Designing a minibinder for a DUF86 domain-containing protein

The starting design is a helical minibinder of 67 residues, and its target is a DUF86 domain-containing protein from Skermanella.

Starting binder: MTLAEAALARLYRELEASDGSESNMALILFDFFFEANEGFEDEAEYRRLWEEGERIVAEFKARRRAR

Target: MSPSDRLALGHIRDACGLIESFVGTLDATGFENDRRSISAVAYQMIIVGEATKRLSMVFRDQHGGINWRSIAGTLDVLVHDFQNLDVIILWRAATRHVPALGSAVAGMLEPVMPAAT

A model of the two together, with the target as the first chain:
């Protein structure tokens, strides 16, 4: 794994963690009425997409179980059209799939053996 | 109906019910990608679903631009 791939993975992991924190214990109704959390989650989703673009093709091929191209392309649209965003769809992504992505990325970072740590 | 057919049927239904904005169609597709991975461990199968989902969304976008 290249240094730039490791850096991008760290950004994805951190953004996913922030999304989980911003959602906290909110249910869909609570999230829909929390404009601060909606904005914070949407911004971190954009960060995930931008960081995914920085992953090398070699890395993406080695981790083909995640649709990296689609994550980057799909989330890039949020930058340009978020005023029409359906908050419930955003909440589903933030609560269902972001934790799984964050956990997977954290696992990818673990195999760079921190034997000194 | 198969899990694949059910997932594709839901994708169609959500896209039809959406406001057709690119951001909402993109999020609907995003959710579909992860659902496909949850439903299938065979790489060939979930990659096929990913490609089919992308094609369906592209078709919806093309129809909206033509109007």
């Amino acid at each position: 794994m290249s240094p730039s791939d490791r850096l991008a993975l760290g950004h994805i992991r951190d953004a996913c963690g922030l999304i989980e924190s911003f959602v906290g214990t909110l249910d869909a109704t609570g999230f829909e009425n929390d404009r601060r959390s909606i904005s914070a989650v949407a911004y971190q989703m954009i960060i995930v997409g931008e960081a995914t673009k920085r992953l090398s093709m070699v890395f993406r091929d080695q981790h083909g179980g995640i649709n990296w191209r689609s994550i980057a392309g799909t989330l890039d649209v949020l930058v340009h059209d978020f005023q029409n965003l359906d908050v419930i769809i955003l909440w589903r992504a933030a609560t269902r799939h972001v934790p799984a992505l964050g956990s997977a990325v954290a696992g990818m970072l673990e195999p760079v053996m921190p034997a000194a740590t | 109906m198969t899990l694949a057919e059910a997932a594709l049927a839901r994708l169609y239904r959500e896209l039809e019910a959406s406001d057709g904005s690119e951001s909402n169609m993109a999020l609907i597709l995003f959710d579909f990608f992860f659902e496909a991975n949850e439903g299938f461990e065979d790489e060939a199968e979930y990659r096929r679903l990913w490609e089919e989902g992308e094609r369906i969304v592209a078709e919806f976008k093309a129809r909206r631009r033509a109007r």

The binder's second helix lies along the target, with L27, F30 and F34 against a largely hydrophobic surface that includes target I71, L78, I89 and L101. Binder S23 and N24 hydrogen-bond to the target loop around D81 to D86, while the third helix covers target G64 to S70. All structures and effects described here come from computational prediction and may not reflect real binding.

1. What does E22P do at the start of helix 2? It is predicted to be neutral. Glutamate's backbone hydrogen bond to target D81 gives way to proline packing against the same residue, apparently an even trade. The starting design remains the current lead.

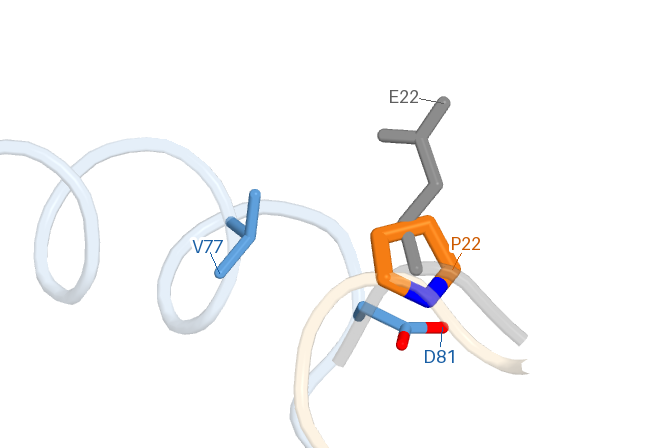
E22P near target V77 and D81, with the old side chain in gray, the new one in orange and target residues in blue. Dashes in these pictures mark polar contacts in a single prediction; the description keeps to bonds found in a majority of the models.

2. How does A26G, a turn further along, fare? Predicted binding hardly changes, and the mutation is not kept. Alanine rests on target T74 and V77, whereas glycine only grazes T74, so the methyl group seems to contribute little.

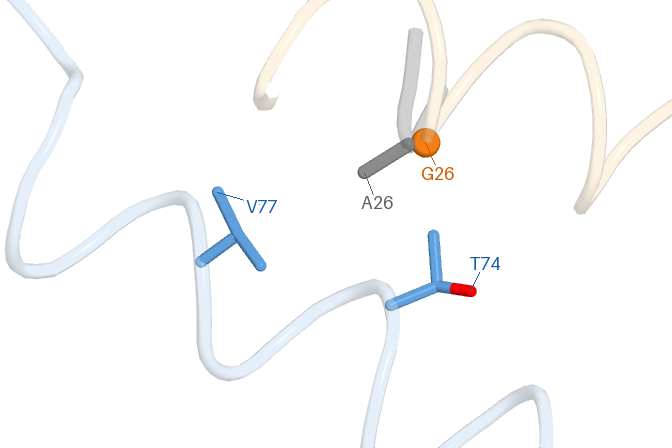
A26G beside target T74 and V77.

3. What happens with F33A in helix 2? The predicted effect is negative, so the current lead stands. Phenylalanine packs against target S70, and with alanine the binder has no reliable placement. A methyl group may be too short to engage this spot.

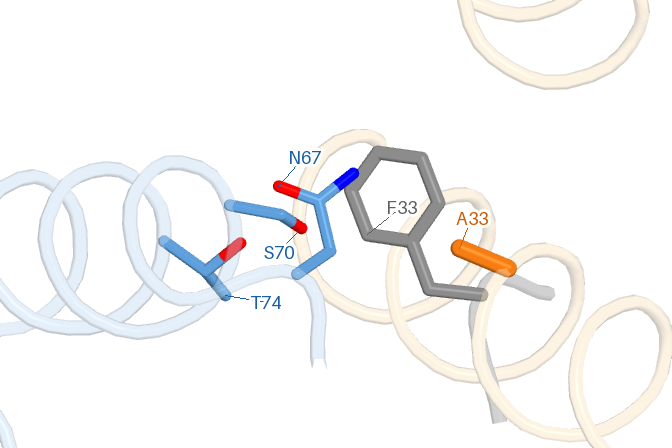
F33A with target N67, S70 and T74.

4. What comes of D31M, midway along helix 2? It is predicted to boost binding and gives a new current lead. Aspartate forms a salt bridge with target R92 and a hydrogen bond with H97. Methionine instead packs against both and against A93, suggesting that this patch favors a flexible nonpolar chain over a charge. Binder F33 also gains contact with target N67, and binder E35 with target H97.

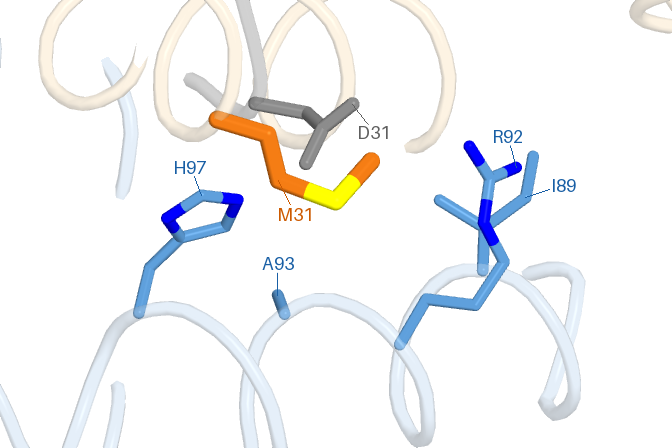
D31M among target I89, R92, A93 and H97.

5. How does N37V, late in helix 2, compare? The mutation is predicted to be neutral and is left out. Valine cannot make asparagine's hydrogen bond to the backbone of target G65 and merely brushes that residue, so the bond appears dispensable.

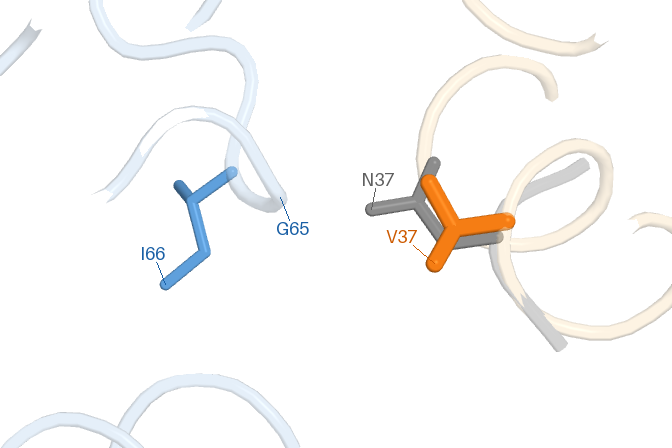
N37V near target G65 and I66.

6. What about E22Y and F33W in helix 2, with W50D in helix 3? Together they are predicted to be strongly deleterious and are dropped. No dependable pose remains. Replacing the ring that covers target G65, I66 and N67 with a small charged group could be responsible, but so could either new aromatic.

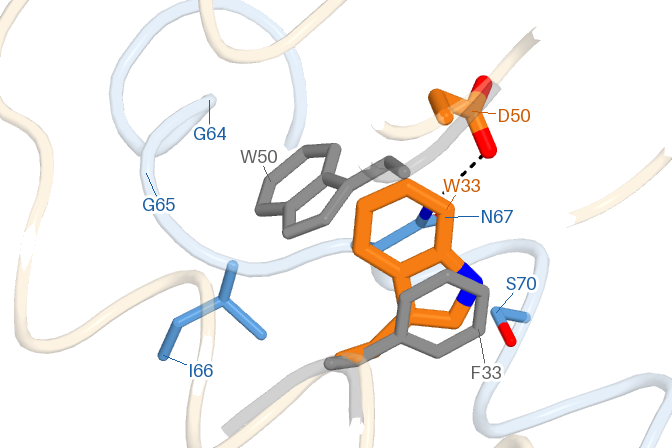
W50D and F33W with target G64 to N67 and S70.

7. What follows from pairing E22P with E35D in helix 2? The predicted effect is positive, and both join the current lead. Proline again packs on target D81. Glutamate 35 only leans on target H97, while the shorter aspartate hydrogen-bonds to it and forms a salt bridge with target R96. Since E22P alone changes little in step 1, the aspartate is the likelier contributor.

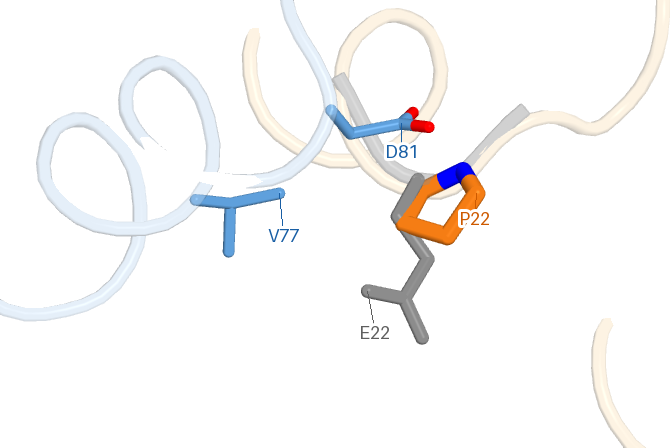
E22P beside target V77 and D81.

8. Does F34M in helix 2 change anything? Predicted binding stays about level, and phenylalanine is retained. Methionine keeps contact with target H97 and L101 and exchanges I71 for A100, so an aromatic ring seems optional here.

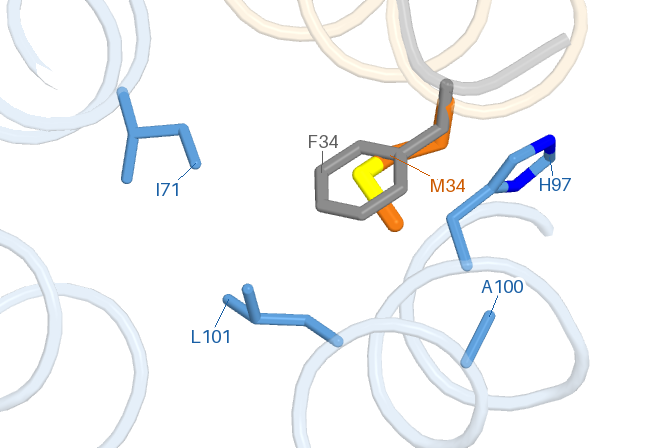
F34M with target I71, H97, A100 and L101.

9. How do L27I and D35Q fare together in helix 2? They are predicted to diminish binding sharply and are discarded. Isoleucine, branched nearer the backbone, holds target L78 and I89 but loses L85 and L90. Uncharged glutamine gives up the salt bridge to target R96 and scarcely reaches H97. Either loss could matter.

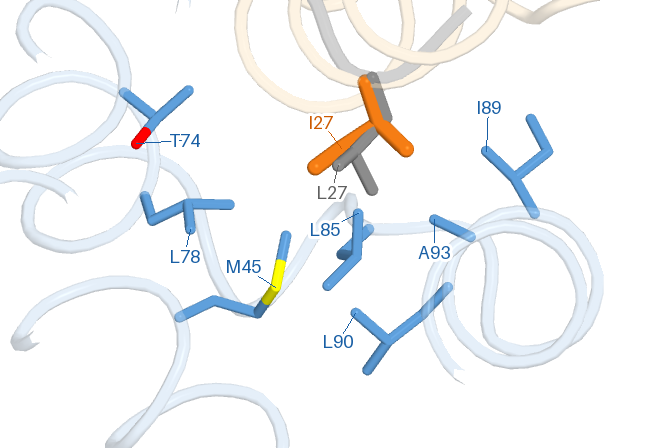
L27I among target residues including L78, L85, I89 and L90.

10. What results from L27P in helix 2, with Y46F and E54Q in helix 3? The predicted effect is strongly negative, and none is kept. The binder has no trustworthy pose. Proline may distort the helix where leucine meets the target's hydrophobic cluster, though the step also removes the charge that pairs with target R69 and the hydroxyl of the tyrosine lying on target G65.

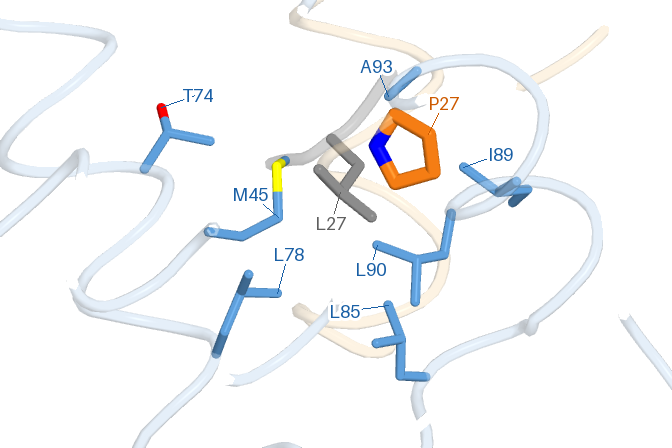
L27P laid onto the earlier design's pose, near target L78, L85, I89 and L90.

11. What does W50F do in helix 3? It is predicted to be highly deleterious, so tryptophan stays. The larger ring spans target G65, I66 and N67, while phenylalanine reaches only N67, and binder R47 loses its hydrogen bond to the backbone of target G64. In this design, the smaller ring appears to leave the loop poorly held.

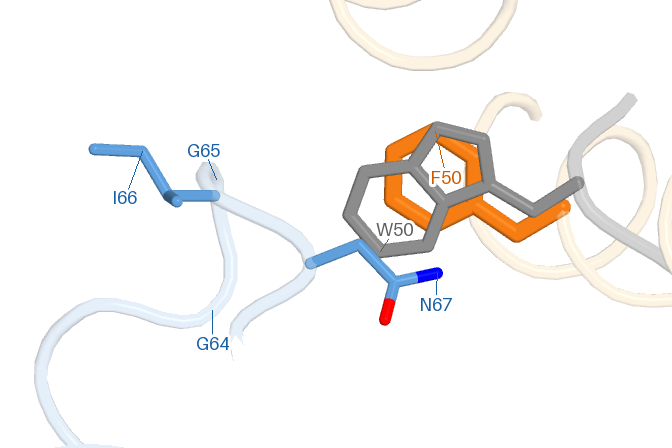
W50F against target G64 to N67.

12. What happens when S23Q in helix 2 accompanies R47H and E54Q in helix 3? The set is predicted to diminish binding greatly and is not adopted. Glutamine 23 reaches target N84 and L85 but forfeits serine's close hydrogen bonding with D81. Histidine loses the bond to target G64, and glutamine 54 the salt bridge to R69. Polar anchors go at both ends of the interface, so no single mutation can be blamed.

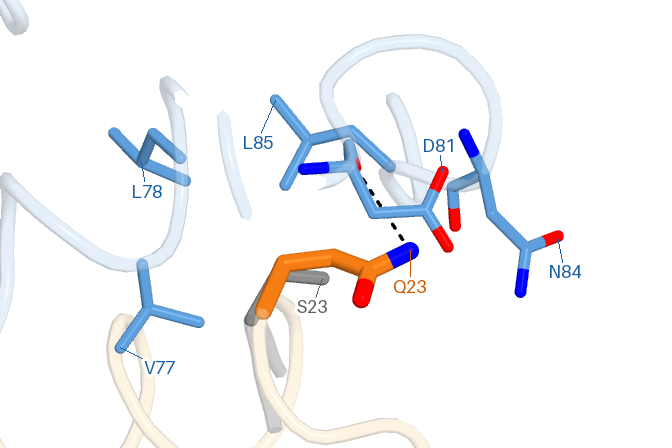
S23Q near target D81, N84 and L85.

13. How does F34I in helix 2 fare with E43V in helix 3? The pair is predicted to be neutral, leaving the current lead unchanged. Isoleucine keeps target H97 but loses I71 and L101, while binder F30 picks up target M45 and L101, perhaps compensating. Neither residue at 43 makes steady contact.

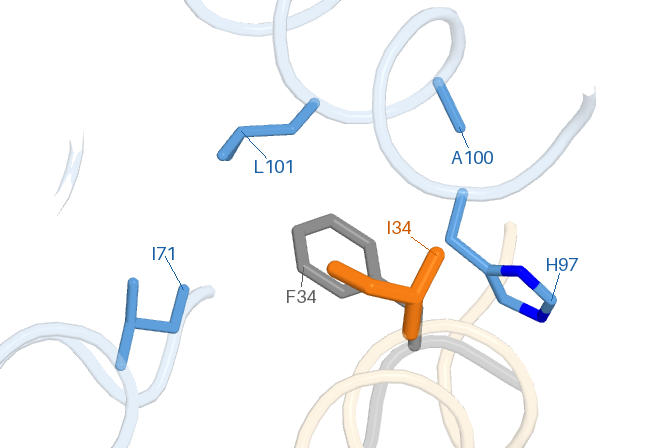
F34I with target I71, H97, A100 and L101.

14. What do L27F, F30L and F33W do to helix 2? Their predicted effect is negative, and they are set aside. Phenylalanine 27 spreads to target M45, T74, L75 and A93 but leaves L90. Leucine 30 shifts from target A93 and H97 toward S70 and T74, and tryptophan keeps the old contacts with N67 and S70. Broader contact need not mean a better fit.

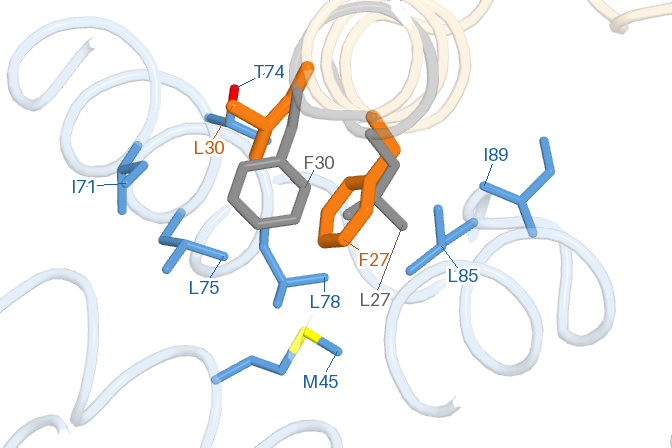
L27F and F30L among target residues including M45, I71, T74 and L78.

15. What about L27A and E38M in helix 2, with R47P in helix 3? They are predicted to be severely deleterious and go no further. The binder's placement becomes uncertain. Alanine probably cannot fill leucine's space among target L78, L85, I89 and L90, and proline removes the arginine that bonds to target G64. Glutamate 38 has only a slight contact with target R96 to lose.

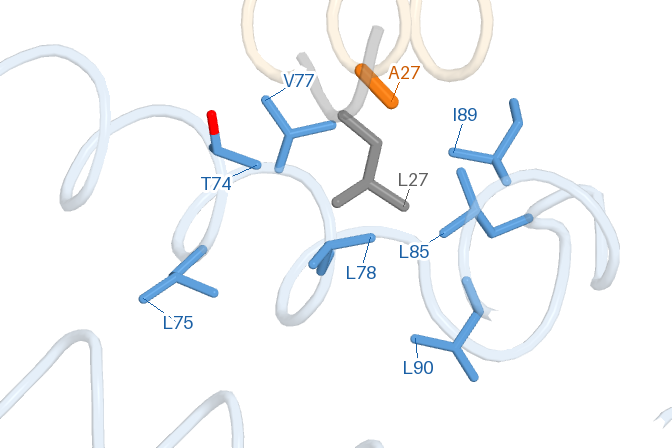
L27A near target L78, L85, I89 and L90.

16. How do F33N and F34I in helix 2 combine with Y46R in helix 3? They are predicted to boost binding, and all enter the current lead. Asparagine replaces ring packing with a hydrogen bond to target S70, plausibly suiting this polar spot. Isoleucine contacts only target H97, and arginine touches target G65 more lightly than tyrosine does. The contacts do not fully explain the gain.

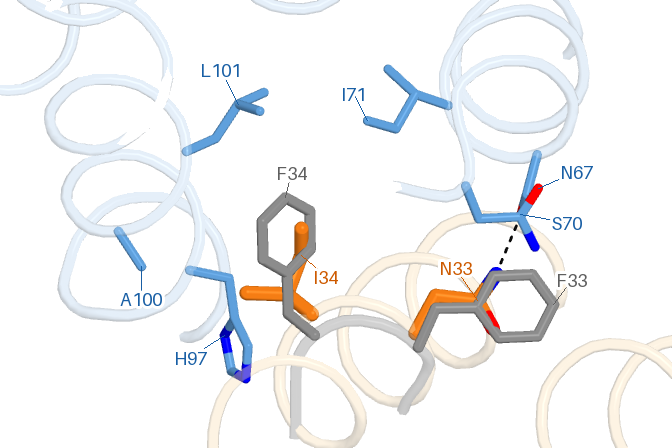
F34I and F33N with target N67, S70, I71 and H97.

17. What does I28L do in helix 2? No real change in binding is predicted, and isoleucine stays. Both isomers pack on target I89, while neighboring binder L27 shifts from target L78 and L85 toward A93.

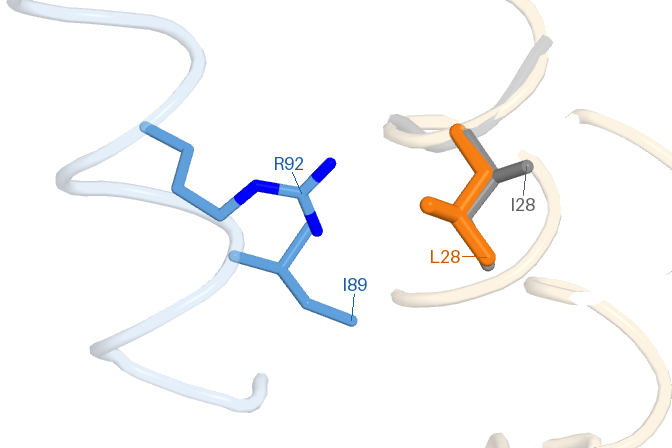
I28L beside target I89 and R92.

18. What comes of A26G and N37V in helix 2, with W50F in helix 3? The combination is predicted to be beneficial and becomes the current lead. Glycine again just grazes target T74, but valine packs on I66, and phenylalanine now spans G65, I66 and N67. Binder E38 gains contact with target A100, and binder E54 a hydrogen bond to target N67. No mutation here helps alone on earlier designs, so the contrast with step 11 suggests that phenylalanine's fit depends on its neighbors.

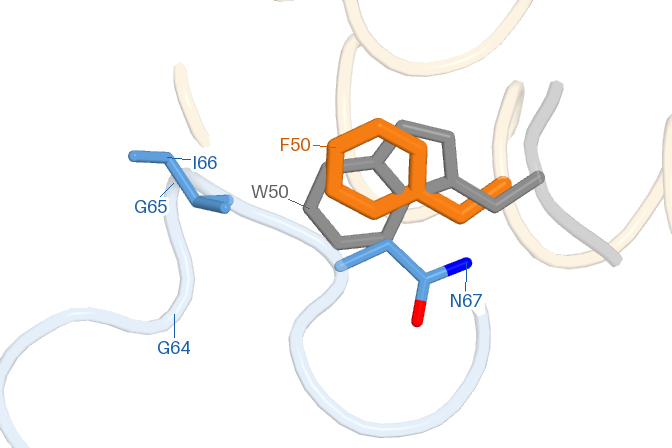
W50F with target G64 to N67.

The design from step 18 is the best overall, with a confidently modelled interface and far better predicted binding than the start. It carries E22P, A26G, D31M, F33N, F34I, E35D, N37V, Y46R and W50F.

Final binder: MTLAEAALARLYRELEASDGSPSNMGLILFMFNIDAVEGFEDEAERRRLFEEGERIVAEFKARRRAR

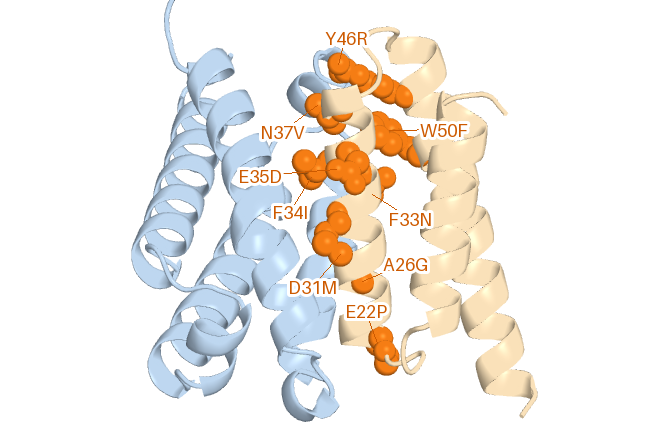
The final complex, with the target in pale blue, the binder in pale orange and side chains that differ from the start as orange spheres.

What does this target want from a binder? The predictions favor a hydrophobic center on helix 2: leucine at 27 against target L78, L85, I89 and L90, phenylalanine at 30 among target I71, L75 and A93, and methionine at 31 across target R92 to H97. Position 34 accepts several sizable nonpolar side chains.

Around that center, the favored designs pair binder S23 with target D81, N33 with S70, D35 with R96 and H97, and E54 with R69. Binder position 50 appears to need an aromatic ring covering target G65 to N67, with phenylalanine serving only in suitable surroundings.

The predictions argue against alanine at 33, prolines within the helices, and replacing L27 or removing the charges at 35 and 54, though all but the first are seen only alongside other mutations.